Student: The target is 2-isopropylmalate synthase: MAQTLTLTTVLEPRGPAAAVIFTDEQVAELGAGKKAFPVTVRIGDATLGARLARMGGENLIGFSKAARTTLGVAIGDTVDITIAVDDAPREVEIPPALAEALDADPVAKTAFDALAYSRRKEHARSVADAKKDETRARRVVAVLSALAEK

The starting minibinder is: SGEEEEANELDNEMIAEMMNAELRRRGEVEEVDLNDPEIRAVVRAARPGARKYTEAIRTGKAPPTPVQRAIAMHAVKRGVEAIERLWRRRRQ

Computed backbone of the complex, before any changes:
Amino acid sequence: MAQTLTLTTVLEPRGPAAAVIFTDEQVAELGAGKKAFPVTVRIGDATLGARLARMGGENLIGFSKAARTTLGVAIGDTVDITIAVDDAPREVEIPPALAEALDADPVAKTAFDALAYSRRKEHARSVADAKKDETRARRVVAVLSALAEK
Amino acid sequence: SGEEEEANELDNEMIAEMMNAELRRRGEVEEVDLNDPEIRAVVRAARPGARKYTEAIRTGKAPPTPVQRAIAMHAVKRGVEAIERLWRRRRQ
């Protein structure tokens, strides 16, 4: 179940950007033990994806100029902001050659999907970074072989 | 459909020949017997990985890519390993 937090606060200046600051208690209630996590931010009718993280001893969500434009806010504004934890699984972009191999091998597909995000990303990057077709083919087979081992 | 069954059987024959080539490379004298149900099941299991490669060869529209060949050969080699295990069990 997604956790949400609604508050009225000030968009405080932080260098060239702005931030909304959160107490440790708010982060604990929202993050289920995590200190940094992706969120969806809503101000009025506008929404966008962001990240709550600890920086310089503060818990904050930073808002770039582009983000402020999208949300219709300015530095120094008092805003009513809703934060929802984005607990959707992190997606890895799978290169076509690797996708083809996994589509053809349901056991390998299941093993790949069970890997941690960082491991899935590493395999995808290995195949994507291949510059020659023969190298890409070898890397695809290396992934399949690694999945078959554990 | 009868047309799909015929294409699958042609693919079985192509995969069996690829497995026979791999078996010969490994020093085996026995060949894939598609009348053997357990062997036939192994060949059928290799079809998804080999399909784009065998289709490229069968249709002649474009040469198979190195990736398609590699995926097919991976499936063929796994099938050969399964056949070798089966033959070892049967030699009891």

Tutor: All structures and outcomes here come from computation, not from experiment.

Student: In the binder's helix 3, Q68 grazes target E100, and I71 rests against target E100 and A101. Tell me whether Q68I with I71G makes binding better or worse.

Tutor: Far worse, by prediction, with no reliable bound arrangement. Glycine removes a packing side chain and tends to loosen helices, though Q68I may contribute too.

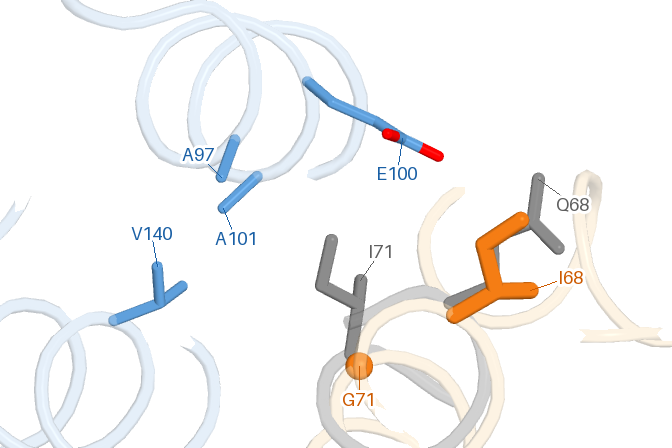
Q68I and I71G overlaid on the starting pose near target E100 and A101, with old side chains gray, new ones orange and target residues blue. Only one of the repeated predictions is pictured each time, with dashes for its possible hydrogen bonds; some don't hold up in repeat predictions, and the text doesn't count them.

Student: Binder A70 sits against target A137, and H74 against target L144. Does A70M with H74I leave binding unchanged?

Tutor: No, predicted binding drops sharply, and the binder's placement becomes uncertain. Methionine may crowd a small space, or isoleucine may replace the ring poorly.

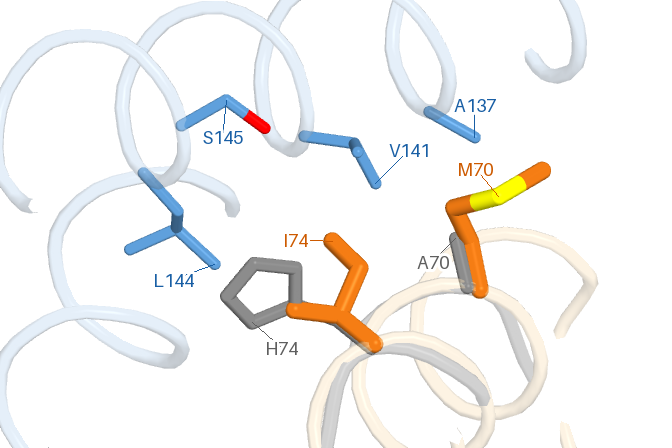
A70M and H74I overlaid near target A137 and L144.

Student: A70I with I71A alters the side chains meeting target A137, E100 and A101. Is this mutant a poorer binder?

Tutor: Yes, it is predicted to be much poorer, with no convincing fit. Bulk added at 70 probably cannot replace bulk removed at 71.

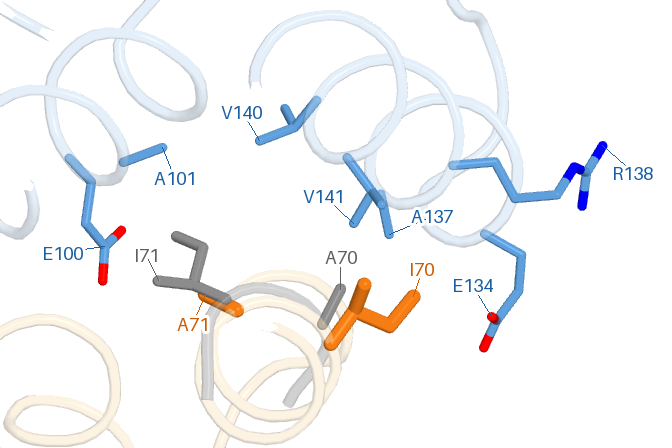
A70I and I71A overlaid near target E100, A101 and A137.

Student: Binder A56, in helix 2, has no lasting target contact, while V67 meets target A97 and A137. What does A56P with V67L do to the strength of the complex?

Tutor: It greatly strengthens the modelled complex, so this mutant becomes the incumbent, the design we build on. L67 keeps both contacts and reaches target V140. Binder G49 gains a backbone-to-backbone hydrogen bond with target A104, while binder P66 and A70 ease off target D133 and A137. The longer leucine plausibly fills a nonpolar patch better, but its effect cannot be separated from the proline's.

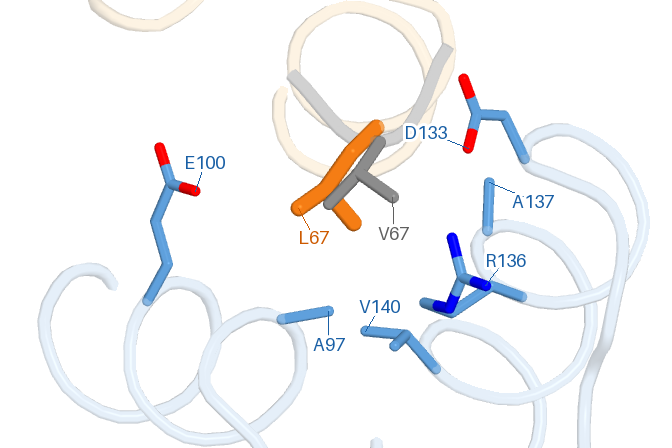
V67L beside target A97, A137 and V140.

Student: Binder A70 now only brushes target A137 and V141, and H74 still meets target L144. Is binding better or worse with A70I and H74T?

Tutor: Much worse than the incumbent's in the prediction, with no dependable docking. Both new side chains branch near the backbone, which may suit this helix poorly.

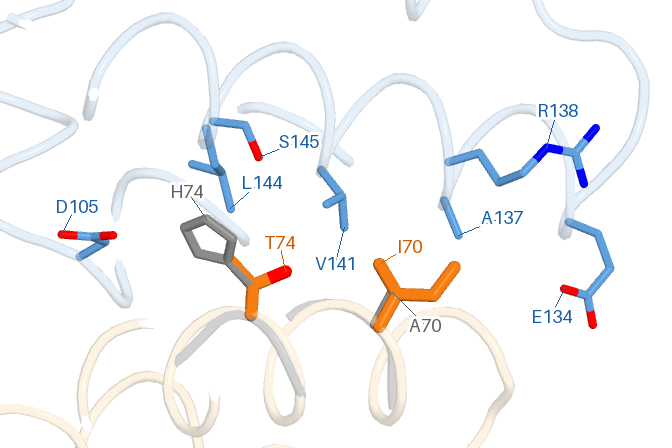
A70I and H74T overlaid near target A137, V141 and L144.

Student: Binder L67 covers target A97, A137 and V140, and R78, further along helix 3, skims target A148. Does L67A with R78V leave binding unchanged?

Tutor: No, computed binding falls steeply, and no clear complex emerges. Alanine is probably too short for leucine's patch, although R78V could also matter.

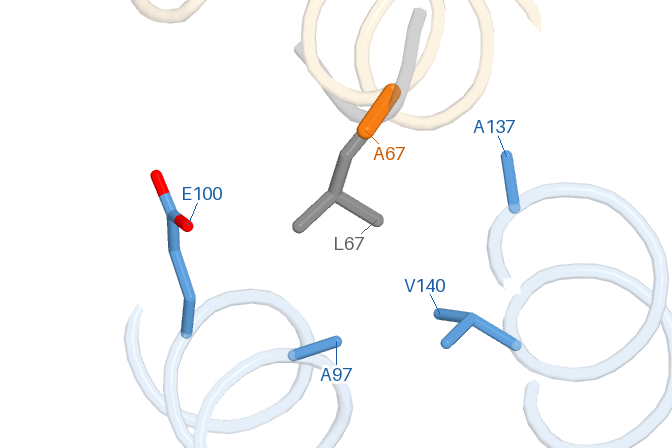
L67A overlaid near target A97, A137 and V140.

Student: L67M with H74W replaces that leucine and the histidine lying on target L144. Is this a poorer binder than the incumbent?

Tutor: Yes, far poorer as modelled, without a settled position. Methionine remains nonpolar, so the bulky tryptophan is a suspect, but only that.

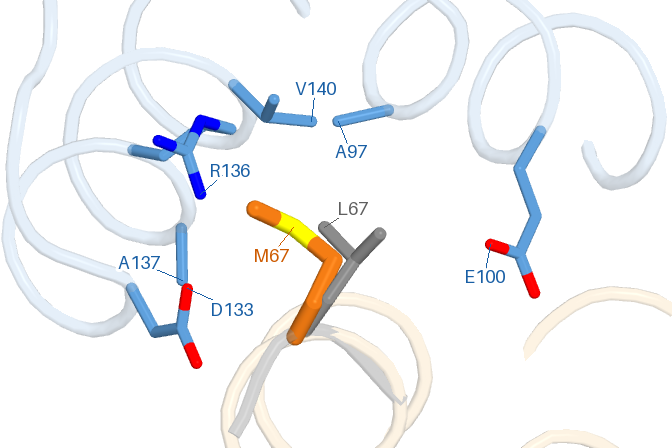
L67M overlaid near target A97, A137 and V140.

Student: What do L67F and A70P, at the two binder positions around target A137, do to the complex?

Tutor: They are predicted to weaken it severely, leaving no credible binding mode. Proline may disrupt helix 3, and phenylalanine's rigid ring may not fit where leucine does.

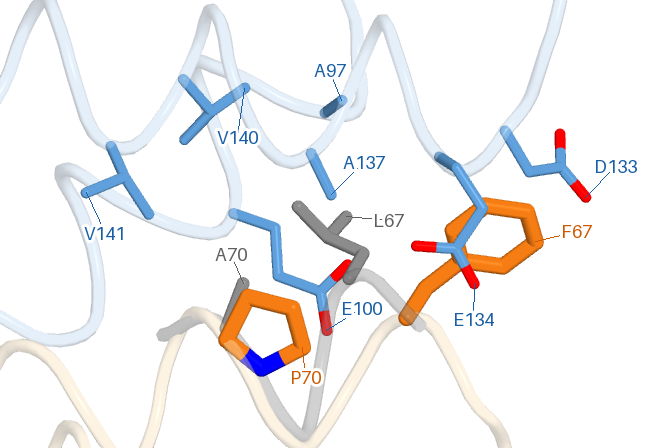
L67F and A70P overlaid near target A137, V140 and V141.

Student: Binder K52, in helix 2, lies against target E100 and forms a salt bridge with it. Tell me whether K52P helps or hurts alongside L67V, which shortens the leucine reaching target V140.

Tutor: The pair hurts predicted binding badly, and the binder cannot be placed reliably. The starting design docks with valine at 67, so suspicion falls on proline, which removes the charge and can distort a helix.

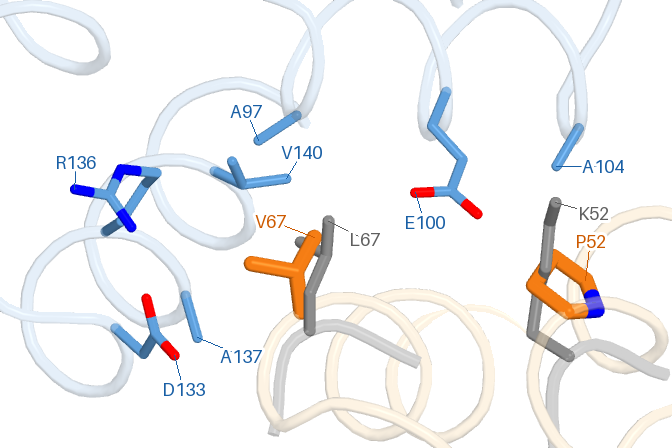
K52P and L67V beside target E100, A137 and V140.

Student: Binder M18, in helix 1, has no consistent target contact, and G49 hydrogen-bonds to target A104. Does M18Y with G49L leave binding unchanged?

Tutor: No, expected binding is far lower, with no trustworthy arrangement. A side chain at 49 may keep the backbones apart, though M18Y could affect the fold.

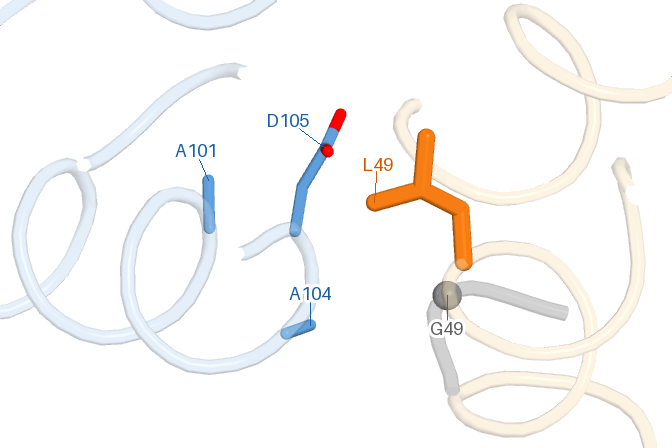
G49L beside target A101, A104 and D105.

Student: Binder R44, in helix 2, lacks a regular target partner, and P66, in helix 3, grazes target E134 and A137. Is the mutant with R44E and P66I a poorer binder?

Tutor: No, it is a better one by prediction, and becomes the incumbent. I66 rests on target D133, while binder K52 adds contact with target A104, and binder H74 with target S145. Isoleucine may seat the helix more snugly, but the charge reversal at 44 could also contribute.

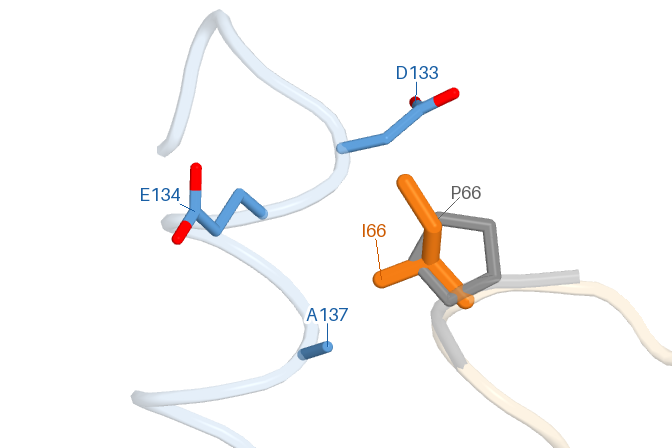
P66I beside target D133, E134 and A137.

Student: Binder P48, in helix 2, lightly touches target A104, and I66 meets target D133. What does P48V with I66T do to the complex's strength?

Tutor: It greatly weakens the computed complex. V48 still grazes A104, and T66 shifts to target E134. Binder G49 loses its hydrogen bond, and K52 loses its salt bridge and its contact with target A104, suggesting that helix 2 sits differently.

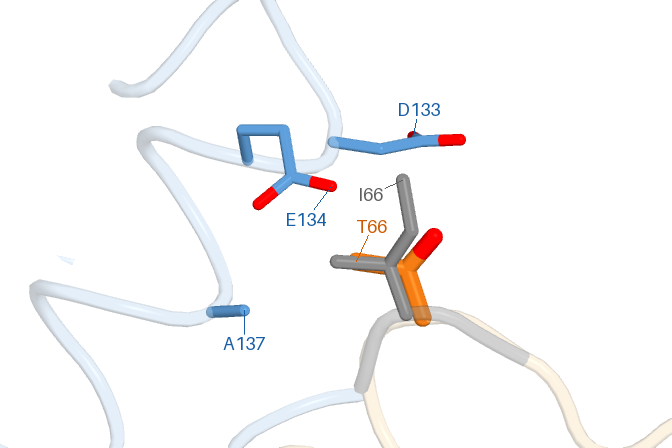
I66T beside target D133 and E134.

Student: Suppose P48V comes instead with I71V, trimming the side chain against target E100 and A101. Better or worse?

Tutor: Far worse in the prediction. V71 meets target L144 instead, and V48 brushes target A104 and P106. The same G49 and K52 interactions vanish, which hints that binder P48 positions them, although neither mutant isolates it.

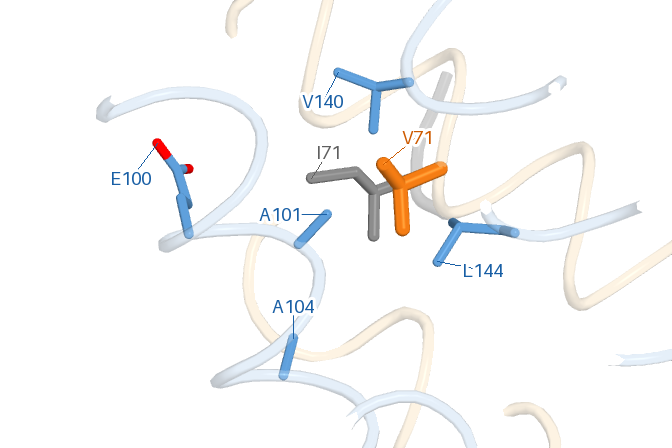
I71V beside target E100, A101 and L144.

Student: Binder K52 touches target E100 and A104, and I66 touches target D133. Does K52R with I66V leave binding unchanged?

Tutor: Yes, predicted binding is about equal, so the incumbent stays. R52 retains the E100 salt bridge and the A104 contact, while V66 leans on target E134. Conserving both charge and nonpolar character probably explains the tolerance.

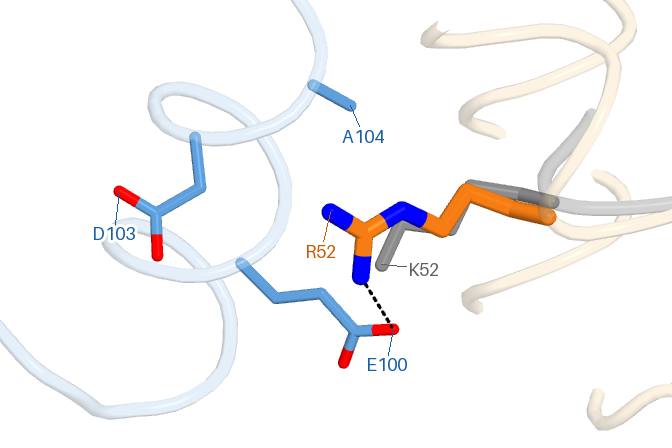
K52R beside target E100 and A104.

Student: Binder A70 skims target A137 and V141, and R78 now rests on target A148. Does A70I with R78P make a poorer binder?

Tutor: Yes, a far poorer one as computed, with no well-defined complex. Proline may break the helix, and every mutant enlarging A70 fares badly, though always with a second mutation.

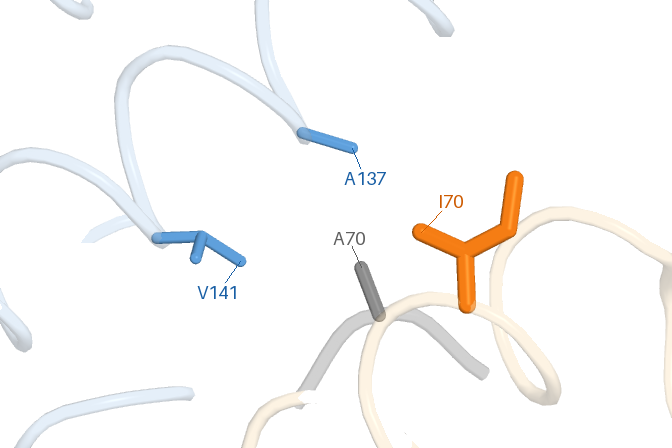
A70I overlaid near target A137 and V141.

Student: Binder L67 nestles among target A97, E100, A137 and V140. What does L67K do to the complex together with R78A, which shortens the side chain on target A148?

Tutor: The pair weakens it drastically in the model, leaving the placement unresolved. Burying lysine's charge in a mostly nonpolar patch is probably costly, and alanine at 78 offers less reach.

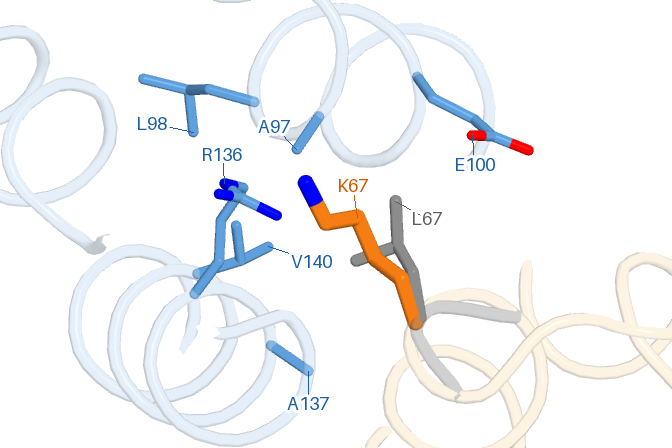
L67K overlaid near target A97, E100, A137 and V140.

Student: K52T with L67V changes the lysine bridging to target E100 and that same leucine. Is binding better or worse than the incumbent's?

Tutor: Worse, by prediction. T52 merely grazes target A104, and V67 keeps only target A97 and A137. Binder Q68 gains packing and a hydrogen bond with target E100, apparently too little to offset the lost salt bridge and shorter reach.

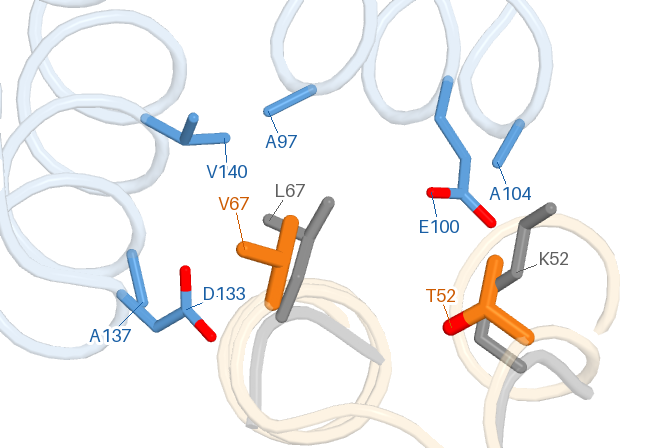
K52T and L67V beside target A97, E100, A104 and A137.

Student: Which design comes out best overall?

Tutor: The incumbent carrying R44E, A56P, P66I and V67L, predicted to bind far better than the start, with a confidently modelled interface: SGEEEEANELDNEMIAEMMNAELRRRGEVEEVDLNDPEIRAVVEAARPGARKYTEPIRTGKAPPTILQRAIAMHAVKRGVEAIERLWRRRRQ

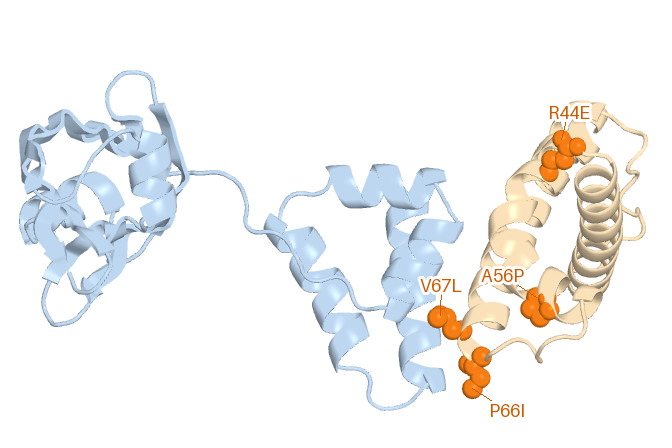
The whole final complex, with the target pale blue, the binder pale orange and side chains that differ from the start as orange spheres.

Student: What does this target want from a binder?

Tutor: The predictions favor a largely nonpolar face on helix 3, laid against the target's alanine-rich helices. That means leucine at 67 for target A97, E100, A137 and V140, isoleucine at 71 for target E100 and A101, and isoleucine or valine at 66 near target D133 and E134. Binder H74 and R78 extend the face to target L144, S145 and A148.

On helix 2, they favor keeping P48, glycine at 49 for the backbone bond to target A104, and lysine or arginine at 52 to pair with target E100. They disfavor bulk at 49 or 70, shorter side chains at 67 or 71, charge at 67, replacing H74, and proline at 52, 70 or 78. Since the mutations all come in pairs, each single-position preference remains an inference.